# Side-chain swaps in a minibinder for RsmD

The target was the bacterial 16S rRNA (guanine(966)-N(2))-methyltransferase RsmD.

Target sequence: MIRITTGIYRGRPLRMPAGIRPTQQKVRKALFDILRDIEGVSFLELFAGSGAVALEAVSRGAASAVLVEKESVCVEAIRENIAKLNASNCRLLPVPVYEGMRLLFREGRRFDIVFLDPPYAAGETKKILQTIDEYDILTSDGLLVIQHSISERLSCRHYLIKEAIYGDTKLSFFRKIPD

Starting binder: SKDDGKPVNEENRRKALDVIRRLLEEYKDDGSIVSFLESQIRLIEKAKINKELRKLVRQFKRFAFIYGIKAKLKLN

All structures here were modelled, and every effect on binding is a prediction drawn from them rather than a measurement.

## Position 32 and the aromatic residues of helix 3

Once S32E was introduced into helix 2, the binder was predicted to bind more tightly. S32 had hydrogen-bonded through its backbone to the target's R175, whereas E32 only grazed Y159, L160, I161 and R175. Elsewhere, the binder's L43 met the target's D141, and its K55 met G40. These additions may have helped, but the contacts at position 32 did not explain the gain. This mutant became the incumbent.

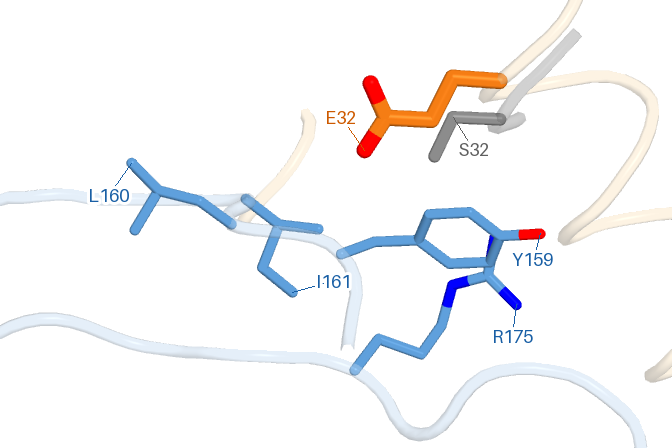
S32E beside the target's Y159, L160, I161 and R175, with the old side chain gray, the new one orange and target residues blue. Here and below, any dashes link polar atoms that lie close in one sampled model; the text follows the consensus of the predictions, so the two can differ.

F65H, in helix 3, appeared detrimental to predicted binding. Like phenylalanine, histidine lay against the target's I34 and R36, and it added a hydrogen bond to R36, while the binder's L43 lost touch with S140. A smaller, more polar ring may have covered I34 less effectively, and the swap was discarded.

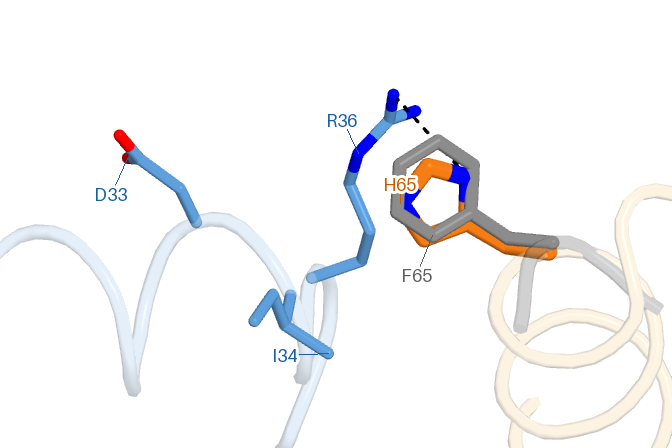
F65H with the target's D33, I34 and R36.

In a word, the prediction for F63I was "better". F63, in helix 3, had touched the target's D141, L143, I161 and R175, of which isoleucine kept D141 and R175. The binder's L43 left D141, but its Q59 gained hydrogen bonds to the backbone of S140 and D141, and its R62 reached L143. The more compact side chain perhaps let these neighbours settle closer. The incumbent now carried S32E and F63I.

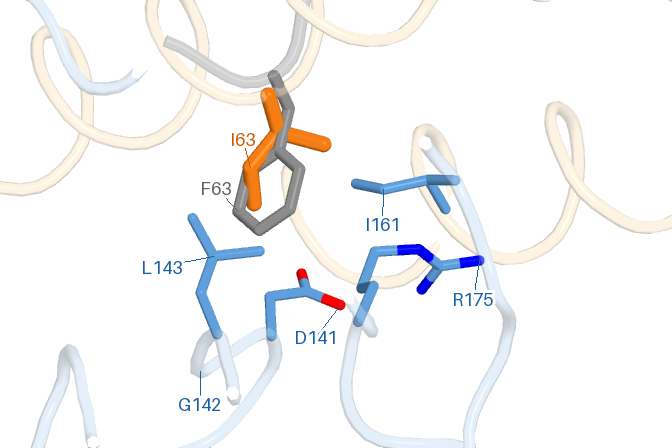
F63I among the target's D141, G142, L143, I161 and R175.

## Helix 2 and the adjoining position 63

The Q40M mutant's engagement with the target likely faded. Glutamine had hydrogen-bonded to the target's D141, which methionine merely brushed. The binder's S35 gained a hydrogen bond to R175, and its L43 left S140. The acidic D141 probably favored a hydrogen-bond donor over a nonpolar neighbour, and Q40 was retained.

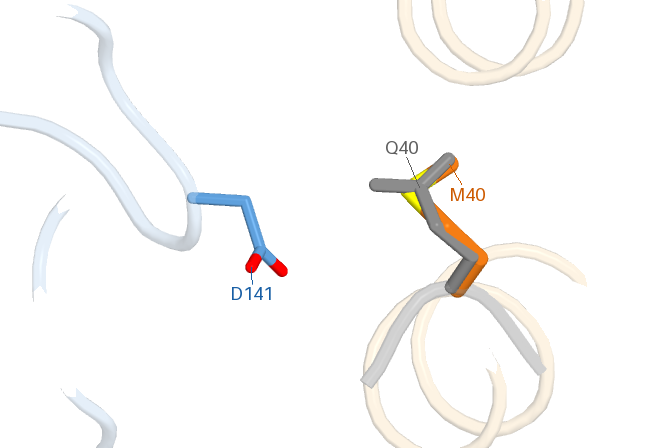
Q40M next to the target's D141.

With E32T in place, the modelled binder was neither appreciably tighter nor weaker. In the incumbent's model, E32 rested against the target's Y159 and made a backbone hydrogen bond to R175. Threonine kept only the hydrogen bond, suggesting that neither the negative charge nor the Y159 contact was essential. E32 stayed.

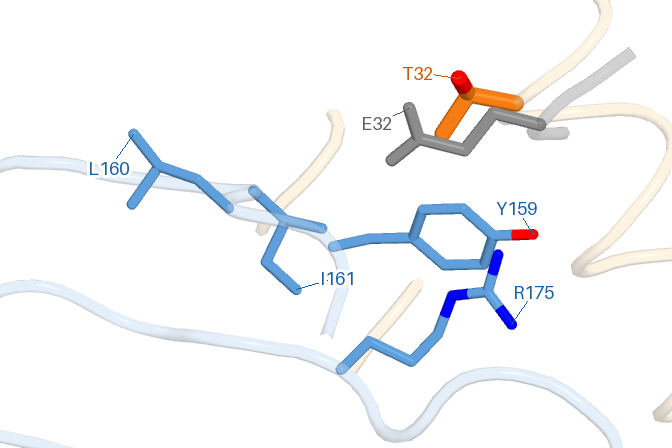
E32T near the target's Y159, L160, I161 and R175.

I63A appeared severely detrimental to predicted binding. Isoleucine had sat against the target's D141 and R175, but the alanine mutant could not be placed reliably on the target, so its contacts were unknown. Taken with F63I, this suggested that the site suited a medium-sized hydrophobic residue, a ring being too bulky and a methyl group too small. I63 was kept.

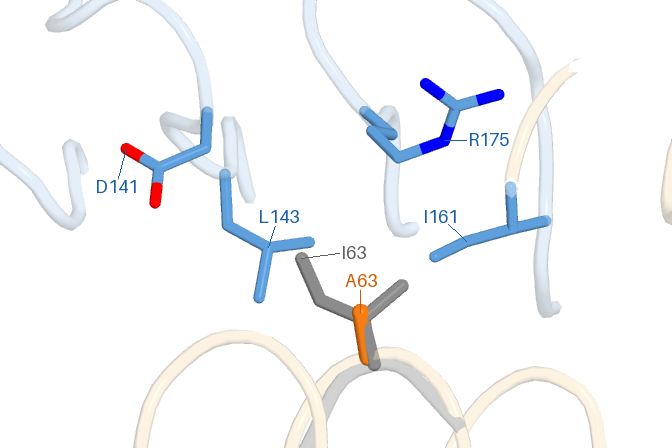
I63A with the target's D141, L143, I161 and R175.

The computed effect of S35T was best summed up as neutral. Serine had only skimmed the target's Y159, R175 and P178, while threonine hydrogen-bonded to R175 and leaned on P178. These closer contacts brought no clear advantage, perhaps because the position was peripheral, and the swap was not adopted.

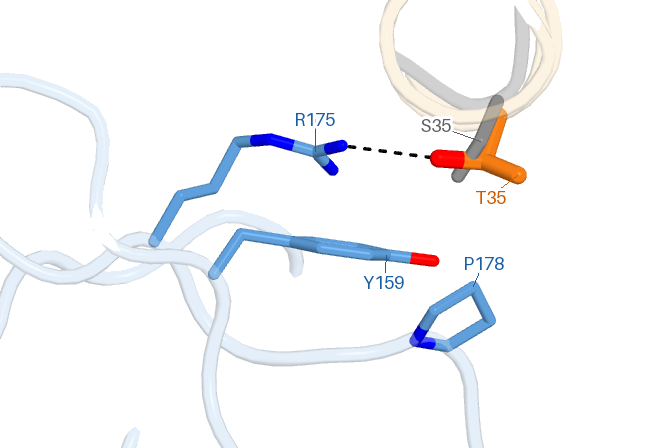
S35T beside the target's Y159, R175 and P178.

For S39K, the models indicated weaker engagement. Serine's hydrogen bond to the target's D141 gave way to a salt bridge and close contact with that residue, plus a hydrogen bond to S140, and the binder's I66 reached F173. However, the binder's E32 lost its bond to R175, and both L43 and Q59 lost their hold on S140. The long lysine apparently gained its own contacts at its neighbours' expense, so S39 remained.

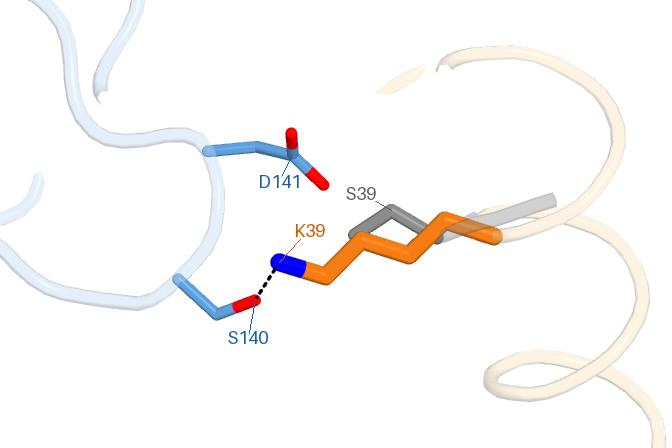
S39K with the target's S140 and D141.

## The polar residues of helix 3

Once R62I was introduced, the binder became far weaker in prediction. Arginine had hydrogen-bonded to the backbone of the target's L35 and D37 while lying against L35 and L143. Isoleucine touched L35, D37 and I38, but its side chain could not hydrogen-bond. Although the binder's L43 and Q59 found new contacts, its S39 and Q40 released D141 and its E32 left Y159. Arginine's backbone bonds may therefore have positioned the wider interface, and R62 was preserved.

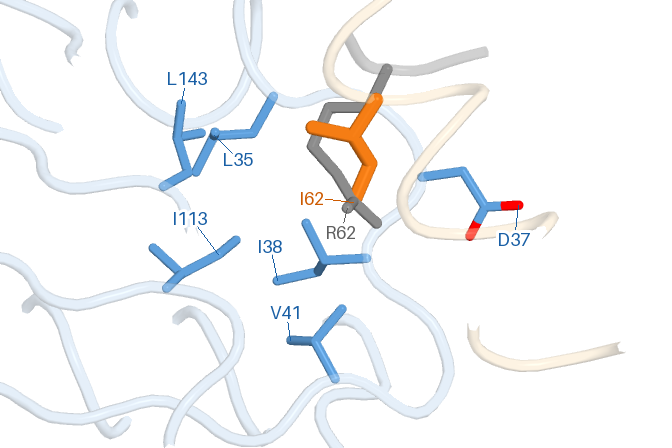
R62I among the target's L35, D37, I38, V41, I113 and L143.

K55N likewise appeared highly detrimental to modelled binding. Lysine had formed a salt bridge with the target's D112 and nestled against G40, hydrogen-bonding to its backbone. The shorter, uncharged asparagine scarcely reached G40 and D141. The other binder contacts shifted as they had with R62I, including the loss of helix 2's bonds to D141. Reach and positive charge both plausibly mattered, and K55 stayed.

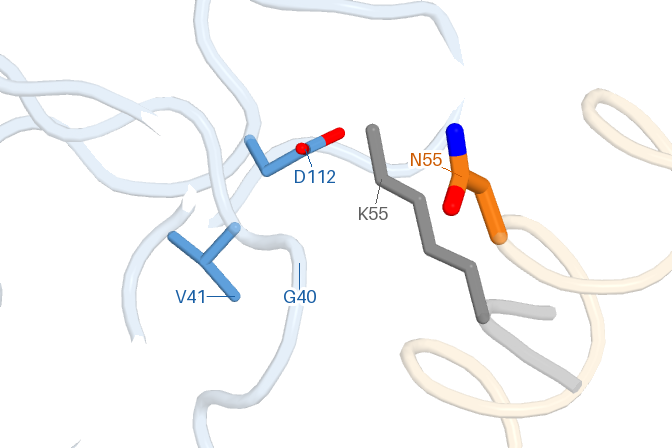
K55N near the target's G40, V41 and D112.

The verdict on Q59E, as predicted, was "much worse". Glutamine had hydrogen-bonded to the backbone of the target's S140 and D141, and no dependable arrangement of the complex emerged with glutamate. Although similar in shape, glutamate lacks the amide's donor group and would bring negative charge near the target's D112 and D141. Either could have accounted for the loss, and the swap was rejected.

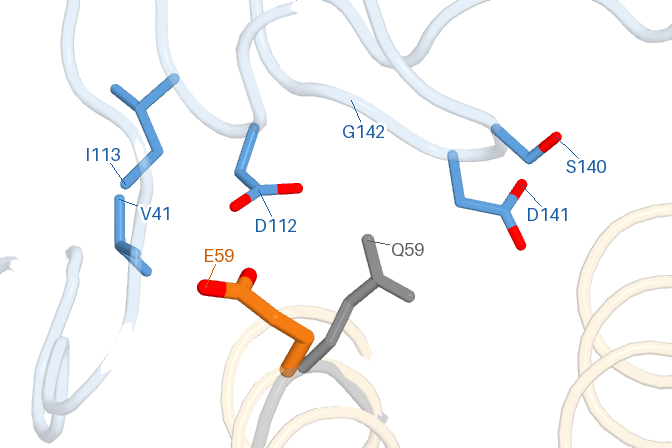
Q59E laid onto the incumbent's pose, with the target's V41, D112, I113, S140, D141 and G142.

The R58E mutant's engagement likely fell sharply. Arginine had lain along the target's D37 and E39, hydrogen-bonding to the backbone of E39. The mutant's position on the target was too uncertain to interpret, but reversing the charge beside this acidic loop would be expected to cause repulsion. The incumbent stood.

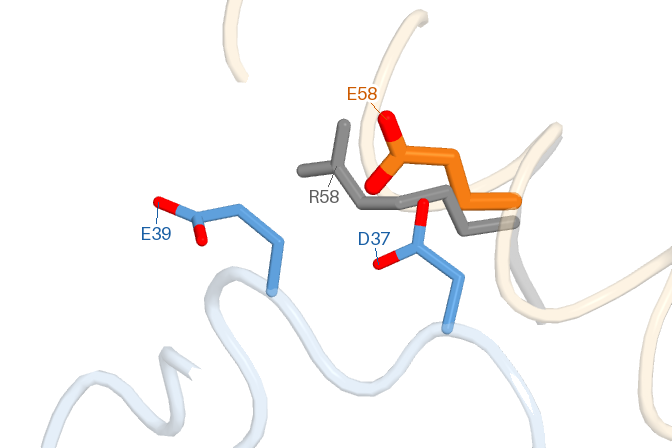
R58E laid onto the incumbent's pose, beside the target's D37 and E39.

## Hydrophobic contacts on helices 2 and 3

With F36E introduced into helix 2, predicted binding became much weaker. Phenylalanine had rested on the target's R175, and glutamate kept that contact while adding a salt bridge. The binder's L43 and Q59 gained contacts with D141, but its E32 lost Y159 and R175, and its S39 lost D141. An aromatic face may have suited R175 better than a carboxylate, which would also lie near the acidic D141. F36 was retained.

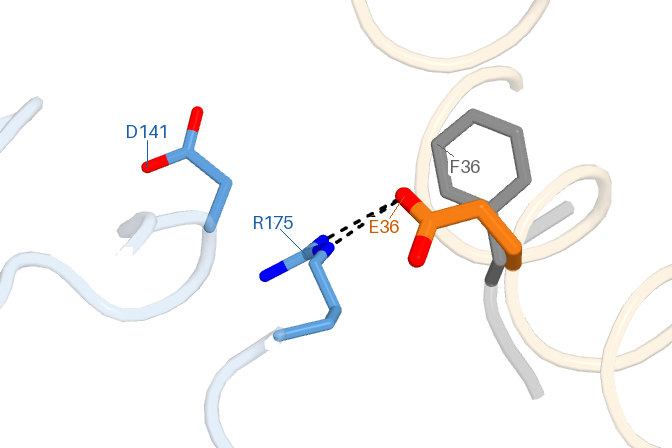
F36E with the target's D141 and R175.

F65W appeared inconsequential for predicted binding. Phenylalanine had covered the target's I34 and R36, whereas tryptophan lay against R36 and hydrogen-bonded to the backbone of I34. The larger ring seemed to trade one interaction for another of similar value, and it was not carried forward.

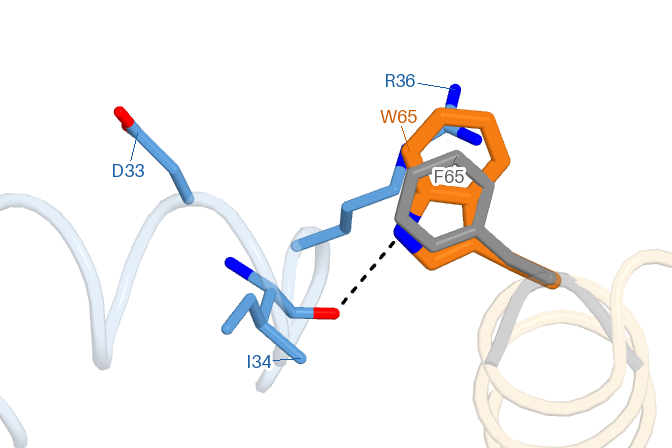
F65W next to the target's D33, I34 and R36.

In a word, I66L was computed to be neutral. Isoleucine, in helix 3, had contacted the target's I34, I161 and K162. Leucine gave up I34, kept I161 and K162, and reached L143 and F173. This largely hydrophobic patch seemed to accept either branching pattern, and I66 stayed.

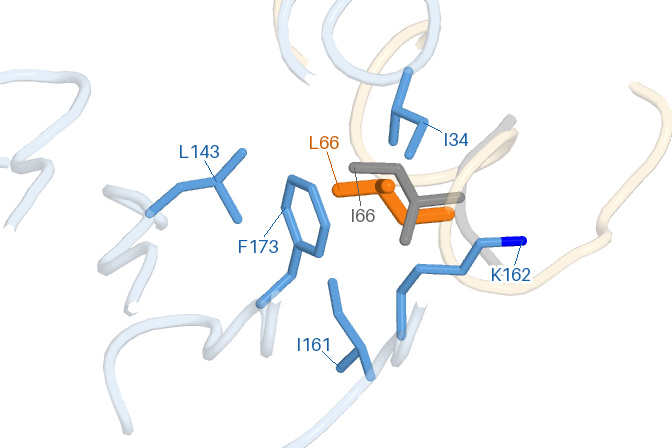
I66L among the target's I34, L143, I161, K162 and F173.

The F65Y mutant's engagement likely remained steady. Tyrosine met the target's I34 and R36 just as phenylalanine had, and its hydroxyl gained no hydrogen bond to the target. Together with the histidine and tryptophan mutants, this suggested a preference for an aromatic side chain at least as large as phenylalanine. The incumbent was unchanged.

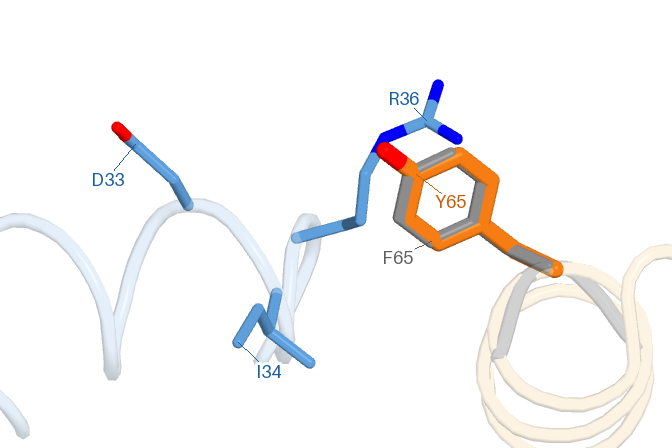
F65Y beside the target's D33, I34 and R36.

## The interface as a whole

The best design overall carried S32E and F63I. It had a confidently modelled interface and was predicted to bind far better than the starting binder.

Final binder: SKDDGKPVNEENRRKALDVIRRLLEEYKDDGEIVSFLESQIRLIEKAKINKELRKLVRQFKRIAFIYGIKAKLKLN

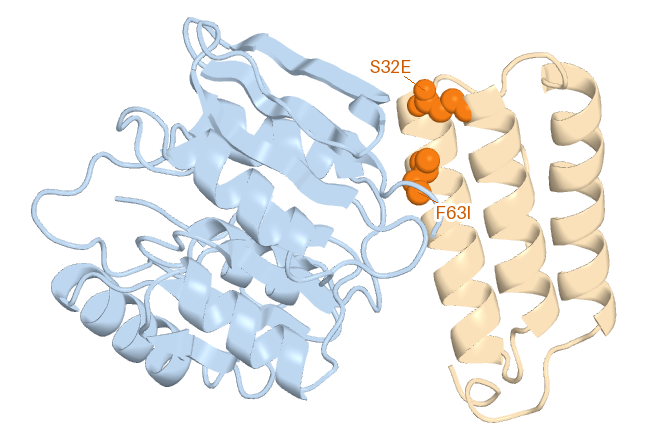
The final complex, with the target pale blue, the binder pale orange and the side chains that differ from the start shown as orange spheres.

The predictions favored long, positively charged or hydrogen-bond-donating side chains on helix 3, facing the target's acidic loops. The binder's K55 paired with D112, its R58 lay along D37 and E39, and its Q59 and R62 bonded to exposed target backbone. On helix 2, they favored a small hydroxyl at 39 and an amide at 40, both directed at the target's D141.

Around this polar core, the models preferred an aromatic ring at binder position 36 and a medium-sized hydrophobic residue at 63, both against the target's R175. Position 65 accepted phenylalanine, tyrosine or tryptophan, and 66 accepted isoleucine or leucine. Glutamate or threonine served at 32, and serine or threonine at 35. The binder's L43 and Y67 also touched the target but were never varied.

The predictions argued against acidic residues at 36, 58 or 59, against shortening and neutralizing 55 or 62, and against alanine at 63, methionine at 40 or histidine at 65. They also discouraged adding a salt bridge, as at 36 or 39, when it came at the cost of neighbouring contacts.